Researcher: The target is a DUF1018 domain-containing protein from unclassified Flavobacteriaceae.

Target sequence: MKVTKQQIKVIFAVLPAAYRSDKELCADLIQQFTKDWDKTSTTDLSFKQANELIERFGGKAQTYDHWGKFDFKQTSHRLVLSLVNQMQWQTYSQKYRGMIADMQRFSEWLKSDKSPVKKPLQKMNSKEVSKIIVALENMVASK

Starting binder: MLSKKEKLEKHKEKIEELFKEGVEYLENGDVDDDDIDEFIFYVDYEINRVPKEFRKDLKKEINKEIDKVIKLYEEKKRKRR

Here is the predicted structure of the unmutated complex.
Amino acid sequence: MKVTKQQIKVIFAVLPAAYRSDKELCADLIQQFTKDWDKTSTTDLSFKQANELIERFGGKAQTYDHWGKFDFKQTSHRLVLSLVNQMQWQTYSQKYRGMIADMQRFSEWLKSDKSPVKKPLQKMNSKEVSKIIVALENMVASK
Amino acid sequence: MLSKKEKLEKHKEKIEELFKEGVEYLENGDVDDDDIDEFIFYVDYEINRVPKEFRKDLKKEINKEIDKVIKLYEEKKRKRR
Repeated sequence: MKVTKQQIKVIFAVLPAAYRSDKELCADLIQQFTKDWDKTSTTDLSFKQANELIERFGGKAQTYDHWGKFDFKQTSHRLVLSLVNQMQWQTYSQKYRGMIADMQRFSEWLKSDKSPVKKPLQKMNSKEVSKIIVALENMVASK
Repeated sequence: MLSKKEKLEKHKEKIEELFKEGVEYLENGDVDDDDIDEFIFYVDYEINRVPKEFRKDLKKEINKEIDKVIKLYEEKKRKRR
């Protein structure tokens, strides 16, 4: 998972003020957590790396309320996943050395004004899931 | 040039290999809920690369294979408790 906007807010709340005024000092700190000399922005952090940074400076690790968790016993959820992939909402997986569905992006879409049902997928009844499917189908057809 | 039936069989073989590898990981590895979900995400990504004209013919088989993987994982998880 990638860093969240809330984590970035918390990072700048816990860091000494010098890091907000000295971009090179901030970049040096960030690359220690990304473990990549090319990744020097807070937006380059993973969710886990951002929490490590927050905790290092005495802040509280943040949680993410993930609305895009599936129950694959329900075939309707398998269709939702297929539509997410047809939207090309995909991210790189090191494990598979290839692309997989970007579930953080799907979770954020469910929370957005574009979703017809604003609740976690696993809390939706069959009628609500059908609305999600229709919305995603319309988006795929418009691509 | 391959015929439509020959292209379908090649896609079917690729999908069968993915599930064979996934079952081996499930049986031999220390896997959790996230691993099973990620496997299903990857399988679906590979299916999405199949031309739309072939997906309907594969759908029932793919759902049966996913059902098998979930059942095997749930049985393995229950035995650990």

Modeller: All structures here are computed, and the effects on binding are estimates that no experiment has tested.

Researcher: What do F39L and D44L do in the binder's second helix?

Modeller: The predicted effect is negative. Leu39 keeps a backbone hydrogen bond to target Tyr96 and adds packing there. Asp44 lay against target Leu81 and Ser82 and hydrogen-bonded to Asn85, whereas nonpolar Leu44 retains only Leu81. That loss may outweigh the gains, which include new polar contacts elsewhere.

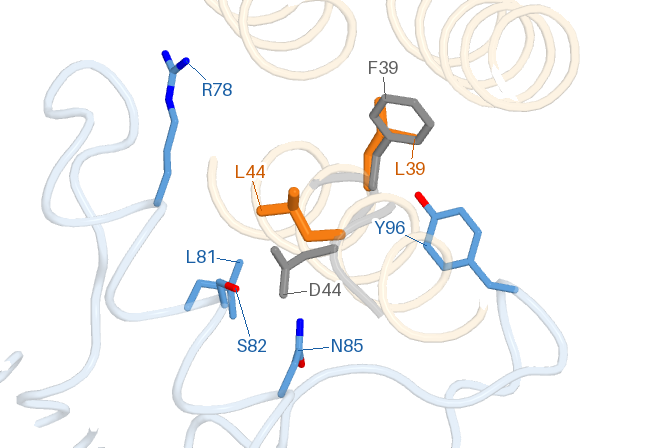
D44L and F39L near target Leu81, Ser82, Asn85 and Tyr96, with old side chains gray, new ones orange and target residues blue. These views use one predicted model apiece and draw its polar contacts as dashes; the description keeps to bonds found in a majority of the models.

Researcher: What about Y45F with N63F?

Modeller: The pair is computed to be strongly unfavorable, and no reliable complex emerges. Tyr45 rested on target Gln90 and Met99, while Asn63, in the third helix, hydrogen-bonded to target Arg78. Both substitutions remove polar groups, so either could be responsible.

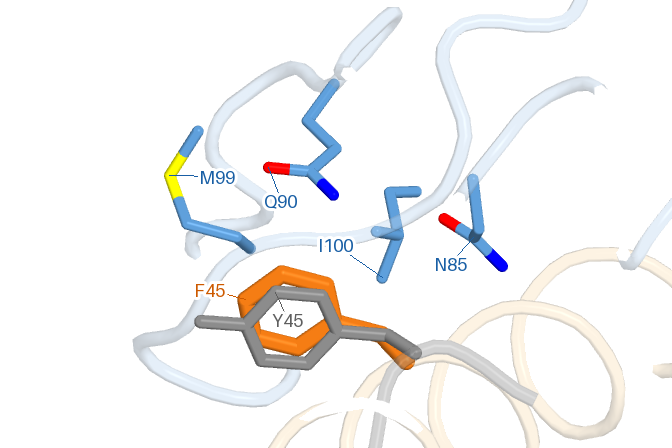
Y45F beside target Gln90 and Met99.

Researcher: And Y45F with I66V?

Modeller: This variant is predicted to impair binding. Phe45 still meets target Gln90 and Met99, and the shorter Val66 still touches target Arg78. With those partners preserved, the contacts offer no clear explanation.

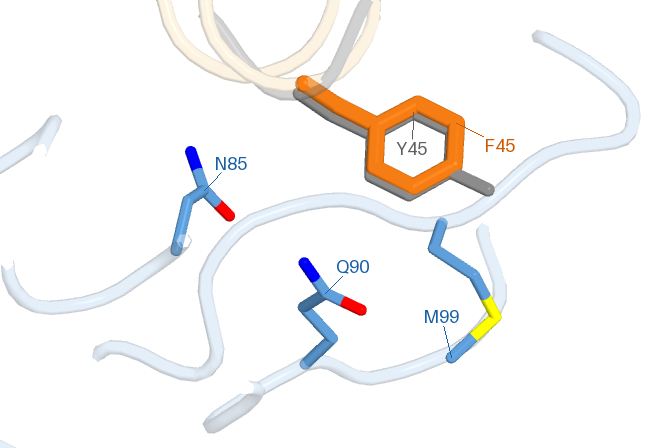
Y45F with target Asn85, Gln90 and Met99.

Researcher: How do D34E and D35N fare?

Modeller: Their predicted effect is negative. Asp34 only grazed target Lys69, and Glu34 finds no lasting partner. Neutral Asn35 turns a salt bridge with target Lys95 into a hydrogen bond, plausibly giving up useful charge attraction.

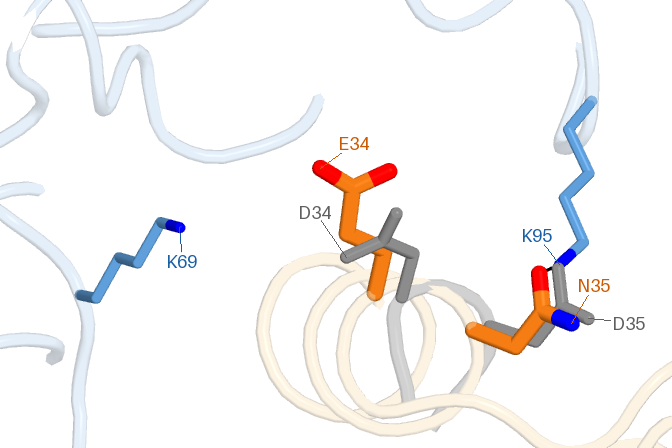
D34E and D35N near target Lys69 and Lys95.

Researcher: Suppose the substitutions are D35K and Y45I.

Modeller: They are predicted to impair binding severely, leaving the binder's placement uncertain. Lys35 could repel target Lys95, which Asp35 attracted. Branched Ile45 also lacks the flat ring that lay on target Gln90 and Met99.

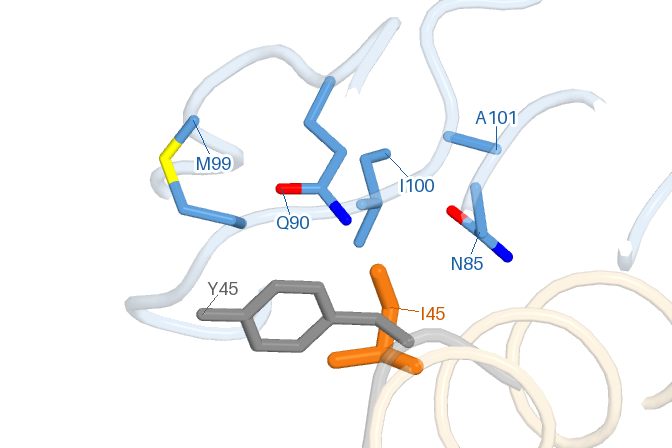
Y45I near target Gln90, Met99 and Ile100.

Researcher: What happens with I40Y and N63L?

Modeller: The predicted effect is strongly negative, with no dependable binding arrangement. Tyrosine may be too bulky where Ile40 met target Phe72, and leucine's side chain cannot hydrogen-bond to target Arg78 as asparagine's can.

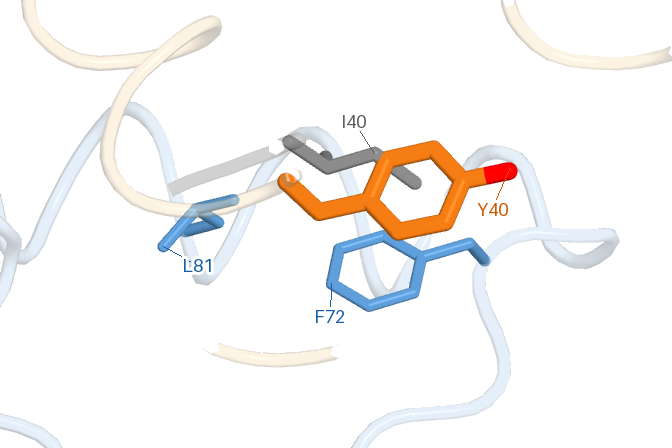
I40Y beside target Phe72 and Leu81.

Researcher: And Y42D with N48L?

Modeller: That combination is computed to be highly unfavorable, and the model cannot settle on a complex. Tyr42 covered target Tyr96 and Ile100, a largely hydrophobic surface that probably suits a small, charged aspartate poorly. Leu48 also removes an amide next to polar target Asn85.

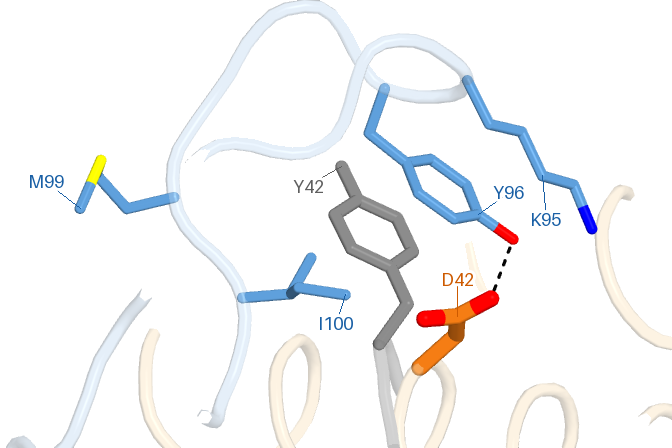
Y42D near target Tyr96 and Ile100.

Researcher: What comes of F41H and D67H?

Modeller: They are predicted to impair binding greatly, and the docking becomes unreliable. Phe41 sat among target Phe70, Phe72, Leu81, Ile100 and Met103, a greasy pocket where polar histidine may be costly to bury. His67 gives up the negative charge behind Asp67's salt bridge to target Arg78.

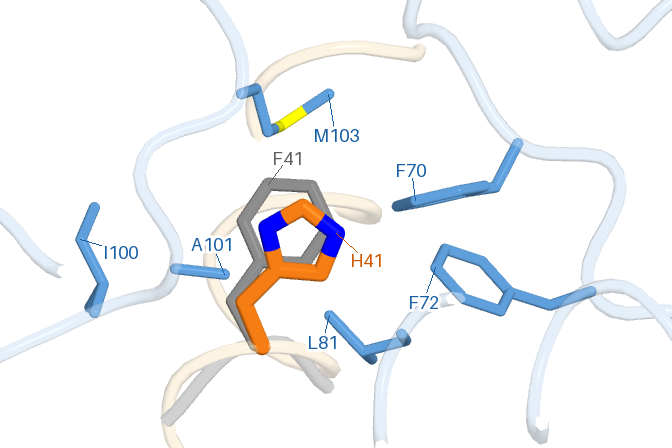
F41H among target Phe70, Phe72, Leu81, Ile100 and Met103.

Researcher: How about F41L and N48Q?

Modeller: The predicted effect is strongly positive, and this becomes the working design. Leu41 touches the same pocket residues as phenylalanine, perhaps fitting more easily. The longer Gln48 keeps the contact with target Asn85 and reaches Ser82 for a hydrogen bond. Binder Tyr25 also gains a hydrogen bond to target Lys95. Neither substitution can take the credit alone.

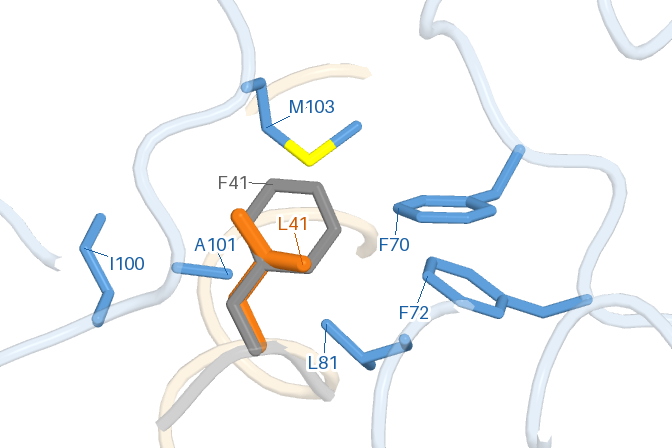
F41L among target Phe70, Phe72, Leu81, Ile100 and Met103.

Researcher: From there, what do L41M and N63F do?

Modeller: Together they are computed to be very unfavorable, yielding no trustworthy complex. Methionine is hydrophobic but more flexible than leucine in the target's pocket, and Phe63 removes the amide beside target Arg78. Their effects cannot be separated.

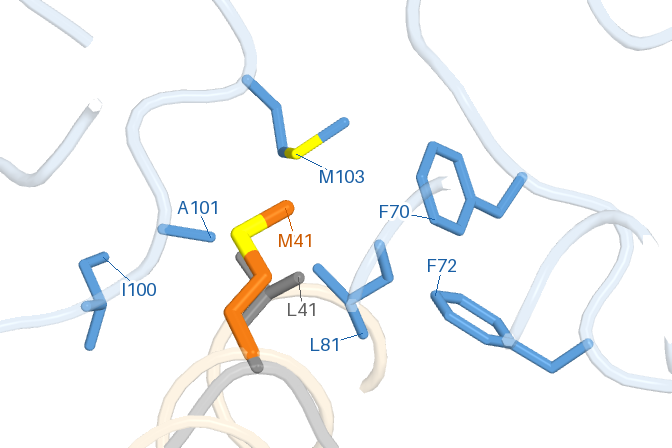
L41M with target Phe72, Leu81, Ile100 and Met103.

Researcher: And L41F with D67Y?

Modeller: The predicted effect is sharply negative, with the binder's position unresolved. Phe41 returns a larger ring to the pocket, while Tyr67 cannot form a salt bridge with target Arg78. The starting design docked with Phe41, which casts some suspicion on D67Y.

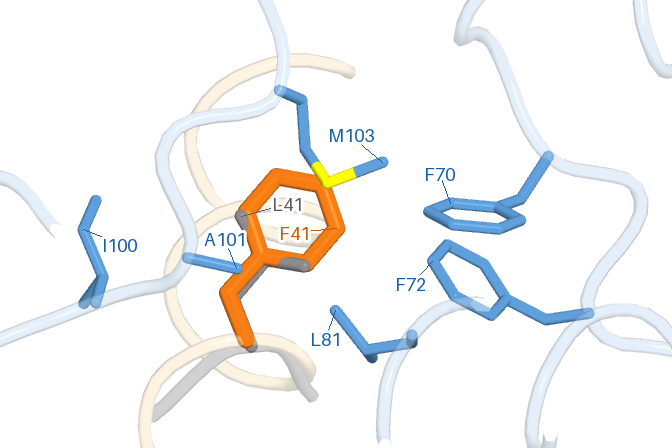
L41F with target Phe70, Phe72, Leu81 and Ile100.

Researcher: What is the effect of Y25L and I70V?

Modeller: This variant is predicted to impair binding substantially. In the first helix, Leu25 loses tyrosine's packing and hydrogen bond with target Lys95. In the third, the smaller Val70 keeps target Phe72 but loses Lys73. Reduced reach may matter, though new packing appears elsewhere.

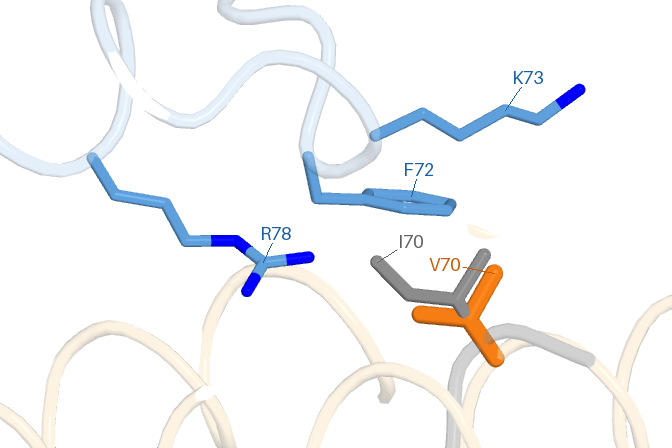
I70V near target Phe72 and Lys73.

Researcher: What about Q48L and I70W?

Modeller: The pair is computed to be markedly unfavorable, and no convincing arrangement is found. Leu48 cannot supply glutamine's hydrogen bond to target Ser82, and tryptophan may crowd the spot where Ile70 met target Phe72 and Lys73.

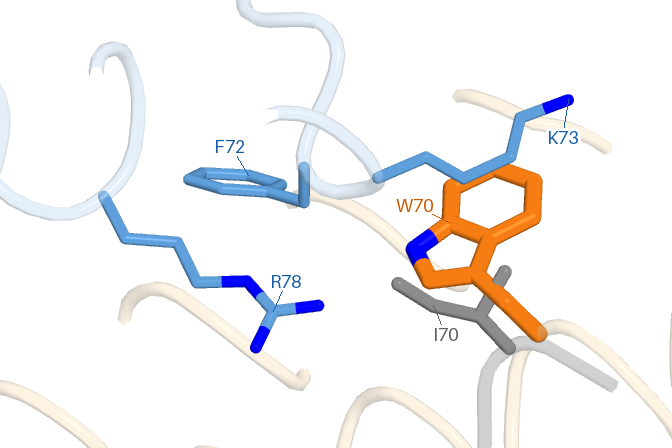
I70W near target Phe72, Lys73 and Arg78.

Researcher: How do D37T and K59Q compare?

Modeller: They are predicted to improve binding, and both join the working design. Asp37 lay against target Phe72, whereas Thr37 packs on Met103. An uncharged side chain with a methyl group may suit this hydrophobic edge better. Neither Lys59 nor Gln59 steadily contacts the target, though an indirect effect is possible. Binder Leu18 gains packing on target Tyr96, while binder Tyr25 loses its hydrogen bond to target Lys95.

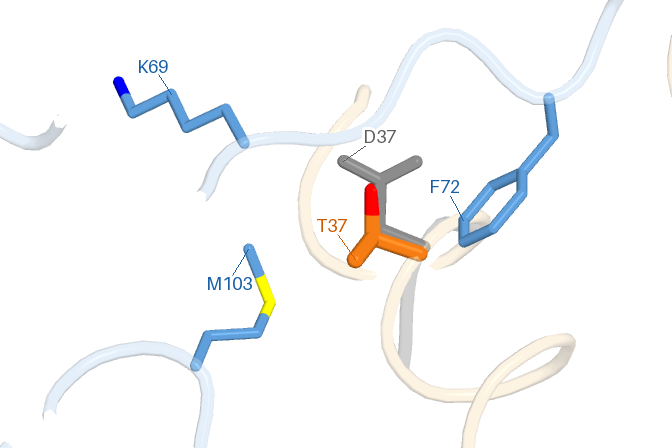
D37T near target Phe72 and Met103.

Researcher: What do L41M and N63F do on this background?

Modeller: Their predicted effect is again strongly negative. Leu41 now contacts target Leu81, Ile100 and Met103, and Met41 adds Phe72 and Ala101. Phe63 packs against target Thr75, Arg78 and Leu79, keeping only the backbone hydrogen bond to Arg78. Binder Glu38 loses its hydrogen bond to target Ser93 but gains a salt bridge to Lys95. The added packing may not repay the lost hydrogen bonds.

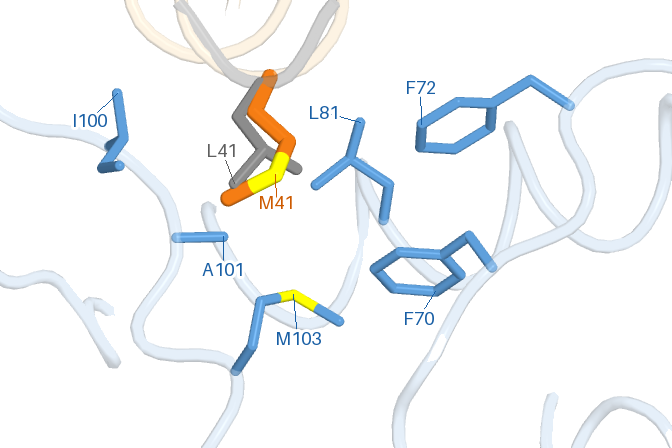
L41M among target Phe72, Leu81, Ile100, Ala101 and Met103.

Researcher: And Y25R with L41F?

Modeller: This is computed to be unfavorable. Tyr25 only brushed target Lys95, and Arg25 brings a like charge close to it. Phe41 adds contact with target Phe70, but binder Thr37 leaves target Met103 and binder Asn63 loses a hydrogen bond to target Arg78. Repulsion, a shifted fit or both could be responsible.

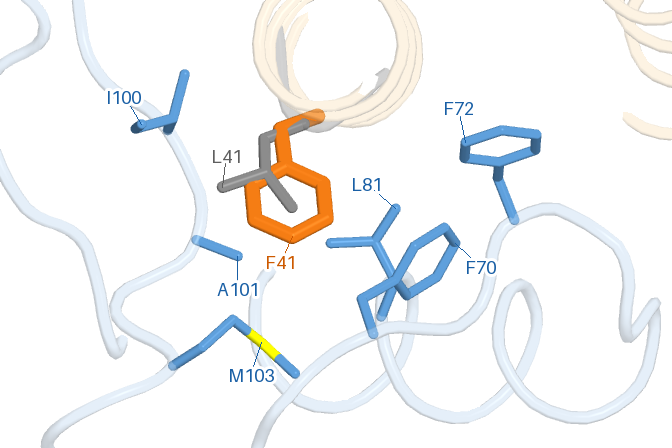
L41F with target Phe70, Leu81, Ile100 and Met103.

Researcher: Which design is best overall?

Modeller: The one carrying D37T, F41L, N48Q and K59Q. It is predicted to improve binding greatly over the start, with a confidently modelled interface.

Final binder: MLSKKEKLEKHKEKIEELFKEGVEYLENGDVDDDDITEFILYVDYEIQRVPKEFRKDLQKEINKEIDKVIKLYEEKKRKRR

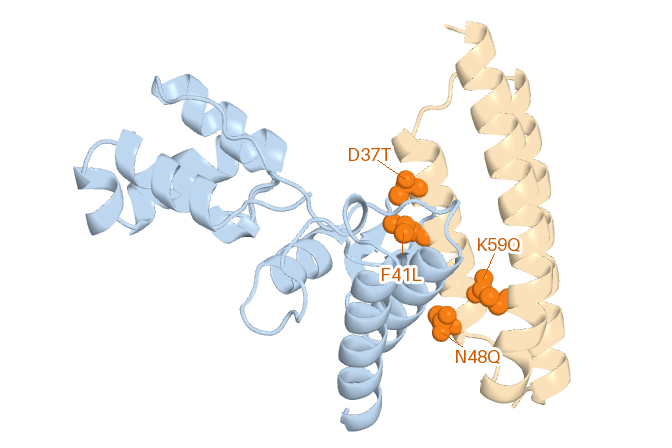
The final complex, with the target pale blue, the binder pale orange and side chains that differ from the start as orange spheres.

Researcher: What does this target want from a binder?

Modeller: The predictions favor a hydrophobic center on the second helix: Leu41 against target Leu81, Ile100 and Met103, with Thr37 and Ile40 alongside. Binder Tyr42 offers a ring to target Tyr96 and Ile100, and binder Tyr45 another to target Gln90 and Met99.

Around that center, they favor polar partners: binder Asp44 for target Asn85, Gln48 for target Ser82, Glu38 for target Ser93 and Asp35 for target Lys95. On the third helix, Asn63, Ile66 and Asp67 engage target Arg78, while Ile70 rests on target Phe72.

They argue against positive charge near target Lys95, polar or charged replacements at binder positions 41 and 42, large rings at 40 and 70, and hydrophobic replacements at 44, 48 and 63. Every substitution came paired with another, so each single-position preference remains an inference.